Scientist: The target is a ribbon-helix-helix domain-containing protein from Elstera: MPTHPDTRPPRRASPLLSDSTLRCQTVRIGTRRTSLRLEPEMWDALETITRLTGRSLPQVMTDIDLYRQQSSLTSAVRVVILKFFRAAALDSAAPPTHWLDSAIRPPRATPPERQRA

The starting nanobody, numbered sequentially, is: QVQLVESGGGLVQAGGSLRLSCAASGSISDMDILGWYRQAPGKQRELVAVIILKIIILYADSVEGRSTISSDNAKNTVYLQLSSLKPEDTAVYYCNALRLSPSNPGALDNYWGQGTQVTVSS

Predicted complex (target, then binder):
Amino acid sequence: MPTHPDTRPPRRASPLLSDSTLRCQTVRIGTRRTSLRLEPEMWDALETITRLTGRSLPQVMTDIDLYRQQSSLTSAVRVVILKFFRAAALDSAAPPTHWLDSAIRPPRATPPERQRA
Amino acid sequence: QVQLVESGGGLVQAGGSLRLSCAASGSISDMDILGWYRQAPGKQRELVAVIILKIIILYADSVEGRSTISSDNAKNTVYLQLSSLKPEDTAVYYCNALRLSPSNPGALDNYWGQGTQVTVSS
Repeated sequence: MPTHPDTRPPRRASPLLSDSTLRCQTVRIGTRRTSLRLEPEMWDALETITRLTGRSLPQVMTDIDLYRQQSSLTSAVRVVILKFFRAAALDSAAPPTHWLDSAIRPPRATPPERQRA
Repeated sequence: QVQLVESGGGLVQAGGSLRLSCAASGSISDMDILGWYRQAPGKQRELVAVIILKIIILYADSVEGRSTISSDNAKNTVYLQLSSLKPEDTAVYYCNALRLSPSNPGALDNYWGQGTQVTVSS
């Protein structure tokens, strides 16, 4: 049974997974704006973080940008999301603001091999 | 309220395998964290394996390479497959589900099962 995707001229033979699932939103960082492309699940995760911690998205993004050093903003955001929920899984009794602070500002070396996807 | 009920525990010989199941009384598709923890006698409860945001899986170092966590949203069930079992895996295994509360903004719904005993004989 033919479908119209096989006759569509602008589609590539294989999908670029990151392009097909990414959503672009403009975010405020301090006094500037920038575009950020993340999967819908990552945007949902950022919303969850803001509701749990009471921090606004601009506040969270400004702090991520401040501490990211040489990482791209997109990479730093994804790492913070992962670290936040990892902290929640490891110590669900701690306040969510603690999970966020530890995700943004690691005070010491964190063993990266303990996270697998 | 969501209730979690674990099953699949029991006595297993070292080197064997088992599959734990956690049946939820409601939807698990909106949980931010789904997973398994264990508590051996005299020890603190520890993470075994968790699914975060439906896409990120974390394993404790002690079970990495010999465990698999999965879920089936249609059956509202979370599974933990353990292989190459060791006496050190002896513990009560608990299912956990955690989400941002849909009814109380800023709060967490944190659900725990009753636990299932796993005993690994040498």

Colleague: All structures and binding effects here are computed estimates that experiments would need to confirm.

Scientist: Would G106R be a predicted gain or loss for binding?

Colleague: Neither, so the baseline stays. In the binder's CDR3, arginine reaches beyond the target's Arg51 and Leu52 to Thr53, Gly54 and Pro96, but only grazes them.

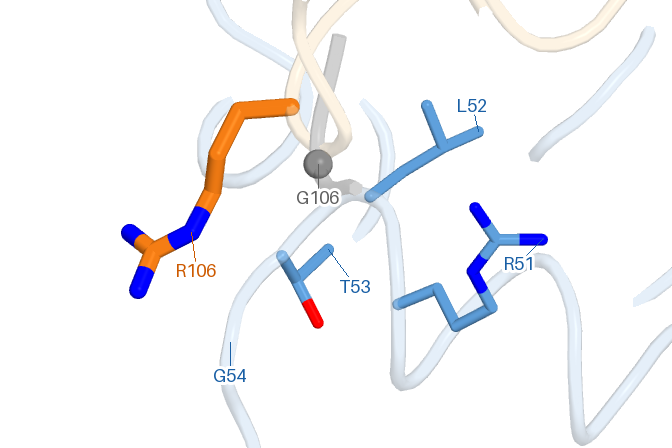
G106R near target Arg51, Leu52, Thr53 and Gly54, with old side chains gray, new ones orange and target residues blue. In every panel, a dashed line is a polar contact in that particular model; the description keeps to bonds found in a majority of the models.

Scientist: Does Y59N/N110H improve predicted binding over the baseline?

Colleague: No, it declines. CDR2 position 59 has no lasting target contact either way, and CDR3 position 110 still skims the target's Ser92. The contacts don't explain the loss.

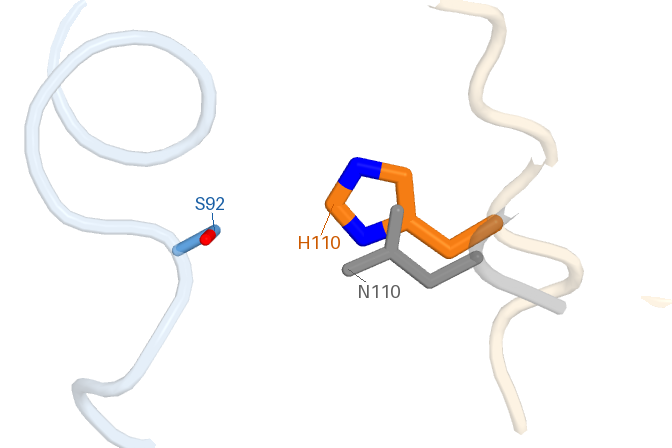
N110H near target Ser92.

Scientist: Is complex formation predicted to be favoured or disfavoured by I57Q?

Colleague: Favoured, and it becomes the baseline. Neither side chain at this CDR2 position holds a target contact, so the cause is unclear; a polar residue may simply suit the spot better.

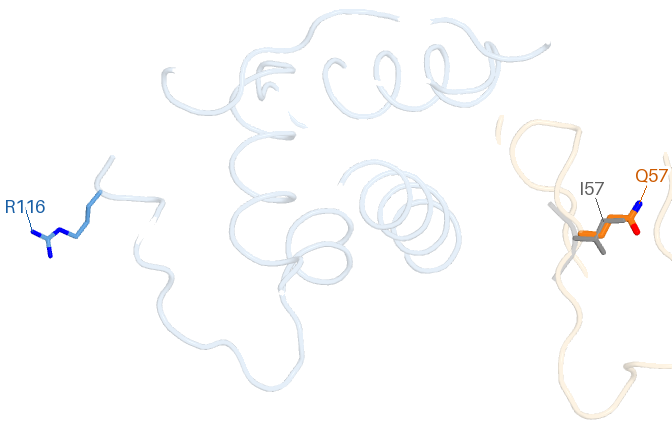
I57Q with target Arg116.

Scientist: Is L58E/G106R likely to gain or lose affinity?

Colleague: A gain is predicted, and both changes carry forward. In CDR2, Glu58 keeps leucine's contact with the target's Leu82 but stops packing against its Arg86, while Arg106 still only grazes. The pose shifts, bringing framework residues against target Arg86 and Leu90 and costing Tyr37 its hydrogen bond to the target's Ala89 backbone. An acid near Arg86 may help, but L58E is not tried alone.

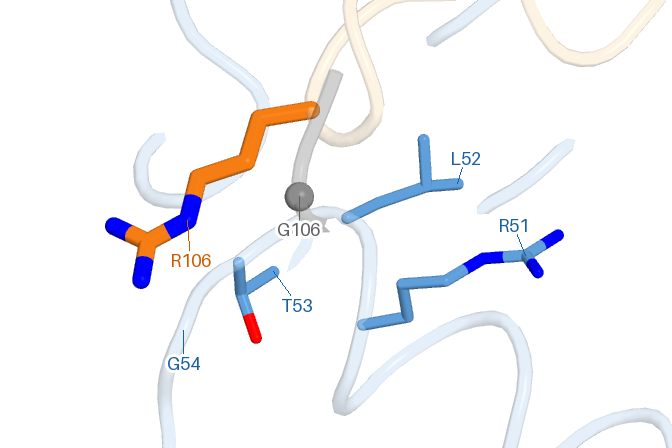
G106R beside target Arg51, Leu52, Thr53 and Gly54.

Scientist: Would D32L/I55Q/L98K be a gain or a loss?

Colleague: A predicted gain, giving a new baseline. In CDR1, Leu32 rests against the target's Phe85, where aspartate had no steady contact. Gln55 in CDR2 loosens from target Glu41, and Lys98 in CDR3 from Ala88 and Ala89. The pose moves again, restoring the binder's Tyr37 hydrogen bond and settling its Ile33 against those alanines. Covering an aromatic ring with leucine plausibly helps, though the three changes share the credit.

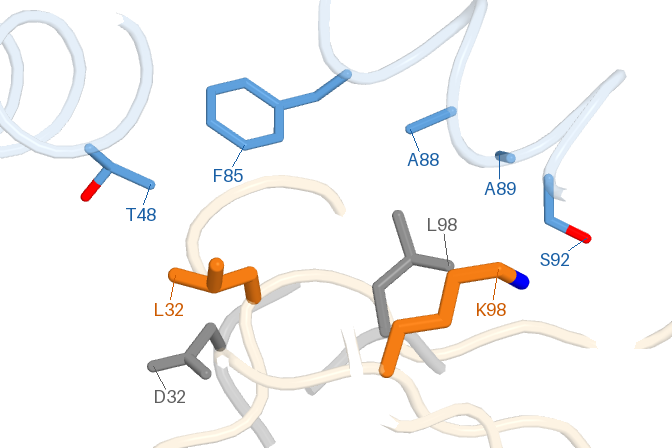
L98K and D32L with target Thr48, Phe85, Ala88, Ala89 and Ser92.

Scientist: Does E58D/L108Q/N110E bind better than the baseline?

Colleague: No, predicted binding declines sharply. Asp58 keeps the salt bridge that Glu58 by now makes with the target's Arg86, but no longer reaches Leu82. In CDR3, Gln108 retains target Trp99 but loses Leu52, and the binder's Arg106 drops a hydrogen bond it has acquired to the target's Arg51 backbone. Glu110 gains a hydrogen bond to target Ser92, apparently too little to offset the lost packing.

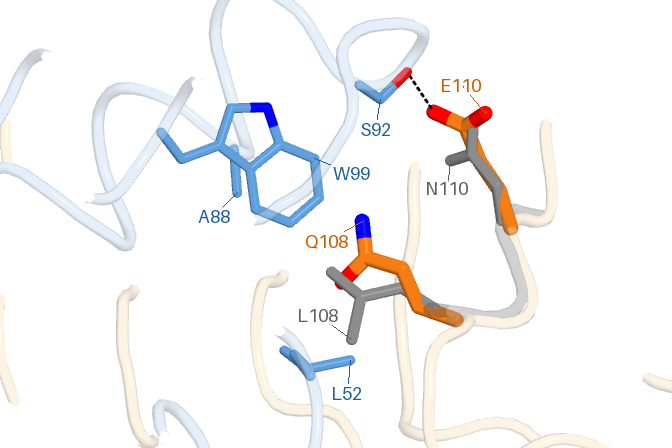
L108Q and N110E with target Leu52, Ala88, Ser92 and Trp99.

Scientist: Does the model favour or disfavour the complex with L108I?

Colleague: It disfavours it. Isoleucine still meets the target's Leu52 and Trp99, but the binder's Arg106 comes off target Gly54. Branching nearer the backbone may fit this loop less well.

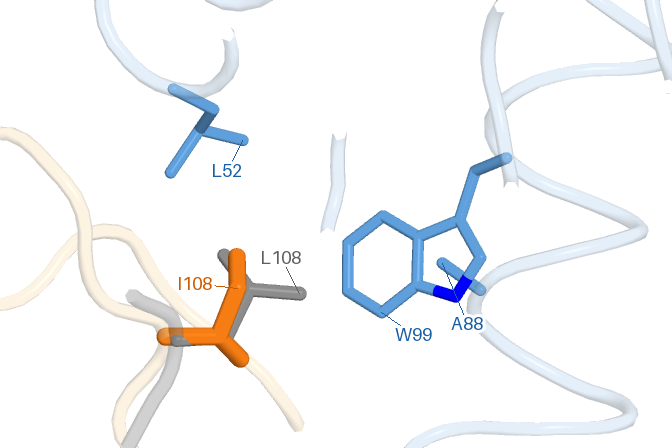
L108I with target Leu52, Ala88 and Trp99.

Scientist: Should L108G gain or lose affinity?

Colleague: It is expected to lose. Glycine gives up both target Leu52 and Trp99. The binder's Leu100 moves from target Thr48 toward Phe85 and Trp99, and Arg106 loses its hydrogen bond. This suggests Leu108 both covers a hydrophobic patch and steadies CDR3.

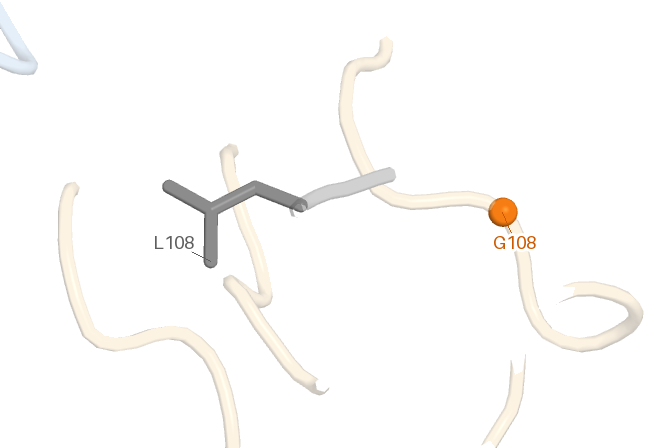
L108G, with the old binder laid onto the new pose and no target residue close enough to draw.

Scientist: Would Q55Y/L108E be a gain or a loss?

Colleague: A large predicted loss. Tyr55 leans on the target's Glu41, which glutamine only brushed, but Glu108 abandons target Leu52 and Trp99. The pose shifts, and the binder's Leu100 leaves target Thr48 and Leu52. A charge probably suits that greasy patch poorly, though tyrosine may contribute too.

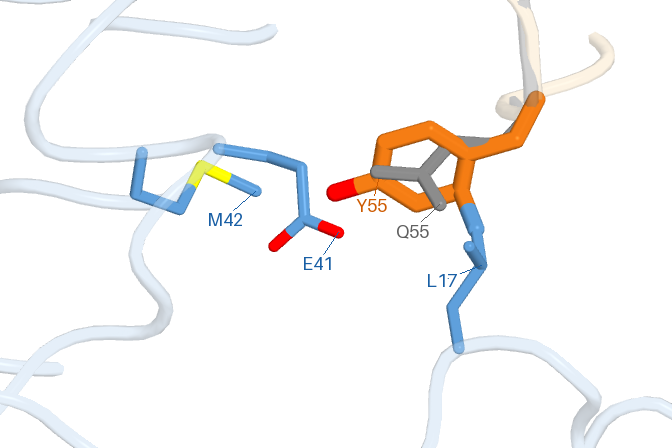
Q55Y with target Leu17, Glu41 and Met42, the old binder laid onto the new pose.

Scientist: Does A107P improve on the baseline?

Colleague: No, computed binding falls steeply. Proline grazes the target's Leu52 just as alanine does, but neighbouring Arg106 loses its hold on target Arg51 and Gly54. The rigid ring may prevent the shape CDR3 needs.

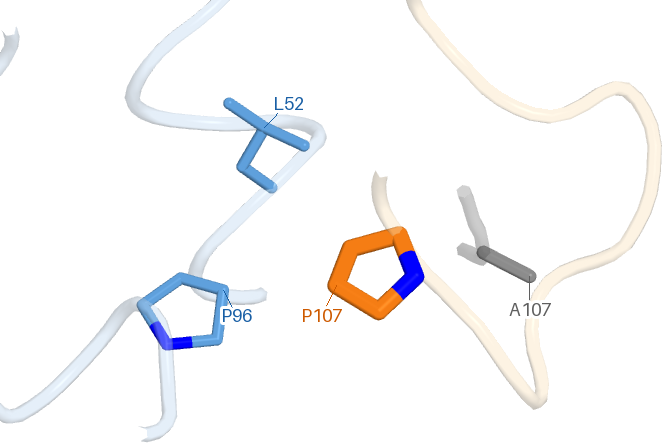
A107P with target Leu52 and Pro96.

Scientist: Is the complex favoured or disfavoured by I52P/L53Y/N110V?

Colleague: Strongly disfavoured in the prediction. In CDR2, Pro52 trades target Arg86 for Leu82, and Tyr53 adds hydrogen bonds to target Asp44 and Thr48. Val110 leaves target Ser92. The pose shifts, pulling the binder's Ile33 off target Ala88 and Ala89, and its Ile56 off Leu82. The new polar contacts seem not to repay the disturbed packing.

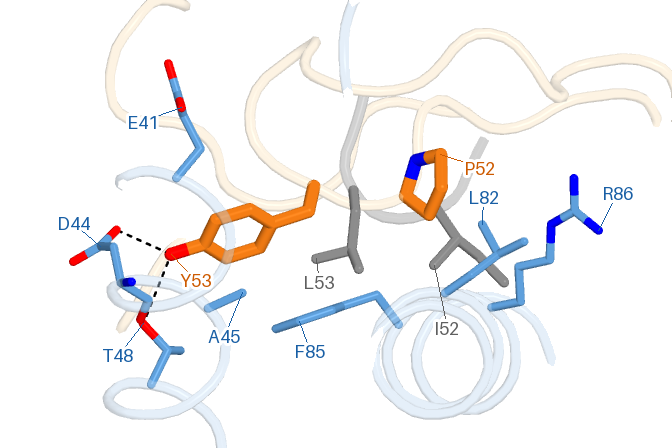
L53Y and I52P with target Glu41, Asp44, Ala45, Thr48, Leu82, Phe85 and Arg86.

Scientist: Is N110S likely to gain or lose affinity?

Colleague: Likely neither; predicted affinity holds and the baseline stays. Serine drops the faint touch on the target's Ser92, and the binder's Ile33 slips off target Ala89. Neither contact seems essential.

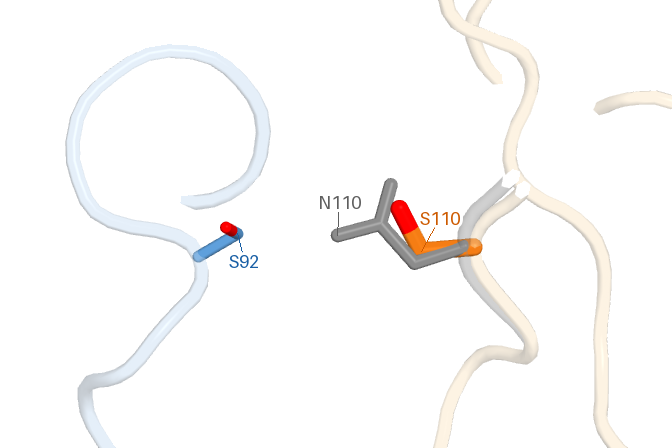
N110S near target Ser92.

Scientist: Would L100I be a gain or a loss?

Colleague: A predicted loss. In CDR3, leucine spans the target's Thr48 and Leu52, whereas isoleucine keeps only Thr48. With equal size and similar greasiness, shape is the likely cause.

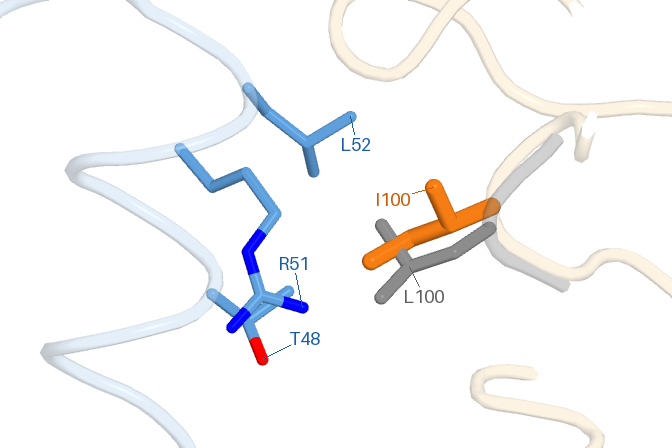
L100I with target Thr48, Arg51 and Leu52.

Scientist: Does I33S/I52E bind better than the baseline?

Colleague: No, predicted binding is far weaker. Ser33 loses all of isoleucine's packing on the target's Phe85, Ala88 and Ala89. Glu52 stays against Phe85 but loses target Arg86, despite their opposite charges. This helix face appears to prefer nonpolar partners at these positions.

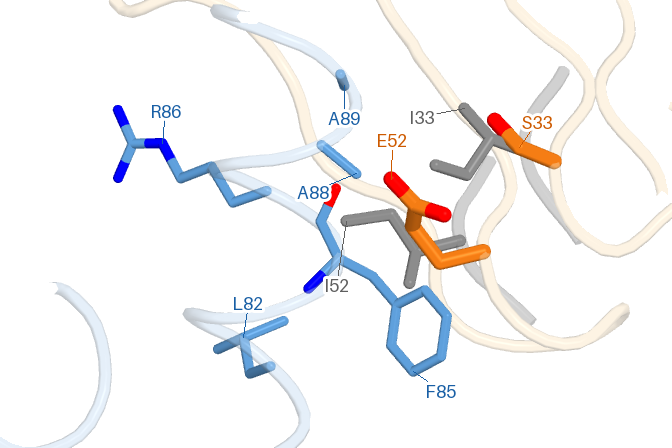
I52E and I33S with target Leu82, Phe85, Arg86, Ala88 and Ala89.

Scientist: Does I33E/L53N/L100W favour or disfavour the complex?

Colleague: The prediction heavily disfavours it and yields no reliable arrangement, so the new contacts are unknown. The original side chains cover target Ala45, Thr48, Leu52, Phe85, Ala88 and Ala89. Two polar replacements and a bulky tryptophan could each disrupt that fit.

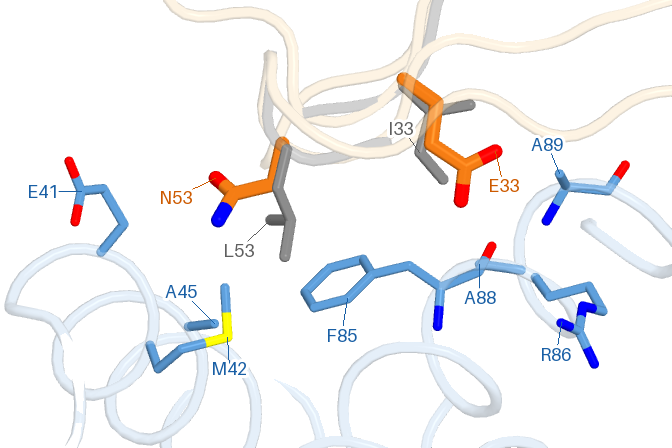
I33E and L53N laid onto the earlier pose, with target Glu41, Met42, Ala45, Phe85, Arg86, Ala88 and Ala89.

Scientist: Should P105A gain or lose affinity?

Colleague: Neither is expected, so proline stays. Both residues only skim the target's Arg51 and Leu52, suggesting CDR3 can do without the ring here.

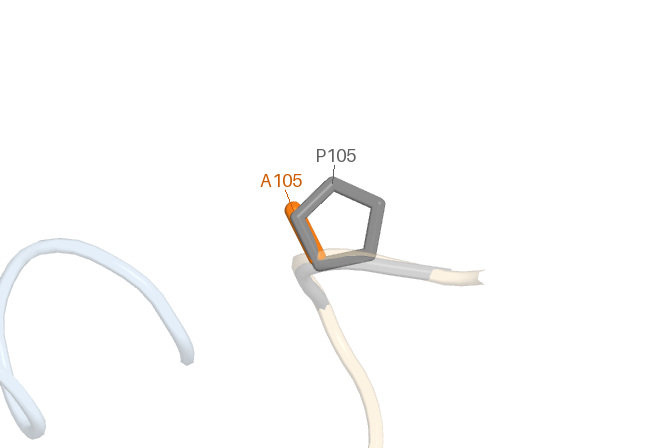
P105A, with no target residue close enough to draw.

Scientist: Would I33V/R106N be a gain or a loss?

Colleague: A predicted loss. The smaller Val33 keeps the target's Phe85 but misses Ala88 and Ala89. Asn106 gives up arginine's hydrogen bond to the target's Arg51 backbone and its packing on Leu52 and Gly54. Shorter reach at either position could be responsible.

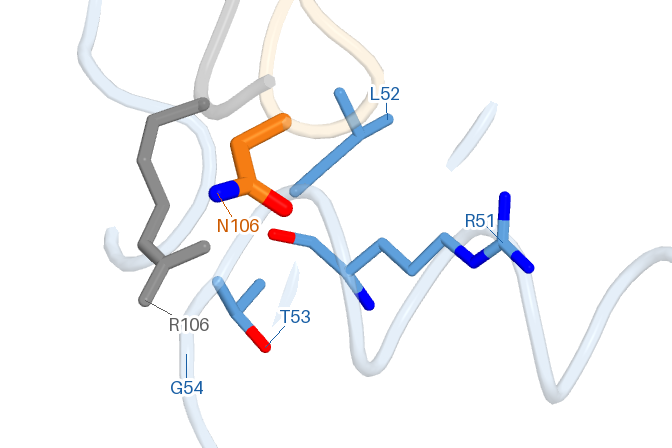
R106N with target Arg51, Leu52, Thr53 and Gly54.

Scientist: Which design comes out best overall?

Colleague: The one carrying D32L/I55Q/I57Q/L58E/L98K/G106R. It is predicted to bind far better than the start, with a confidently modelled interface: QVQLVESGGGLVQAGGSLRLSCAASGSISDMLILGWYRQAPGKQRELVAVIILKQIQEYADSVEGRSTISSDNAKNTVYLQLSSLKPEDTAVYYCNAKRLSPSNPRALDNYWGQGTQVTVSS

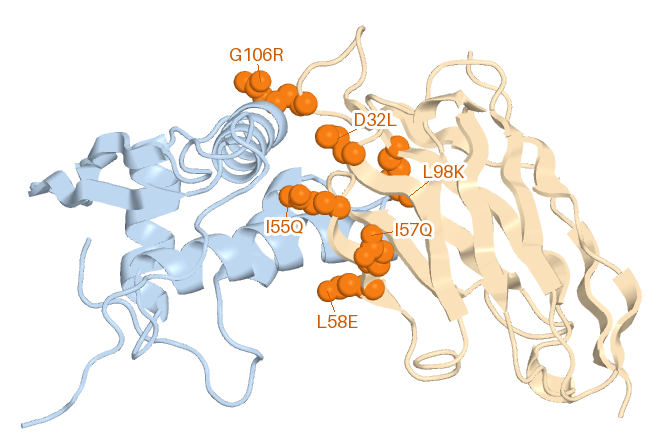
The final complex, with the target pale blue, the binder pale orange and side chains that differ from the start as orange spheres.

Scientist: What does this target want from a binder?

Colleague: The predictions favour hydrophobic cover for its helices. The binder's Leu32, Ile33, Ile52 and Leu53 surround target Phe85, while Ile56 meets Leu82 and framework Leu47 meets Leu90. In CDR3, leucine is preferred over isoleucine both at 100, against target Thr48 and Leu52, and at 108, against Leu52 and Trp99.

Polar contacts complete the modelled fit: binder Glu58 pairs with target Arg86, and Tyr37 and Arg106 bond to the target backbone at Ala89 and Arg51. Glutamine is favoured at binder position 57, while 105 tolerates alanine and 110 serine. The predictions argue against proline at 107, against shrinking or charging the binder's hydrophobic contact residues at 33 and 108, and against trading close packing for extra hydrogen bonds.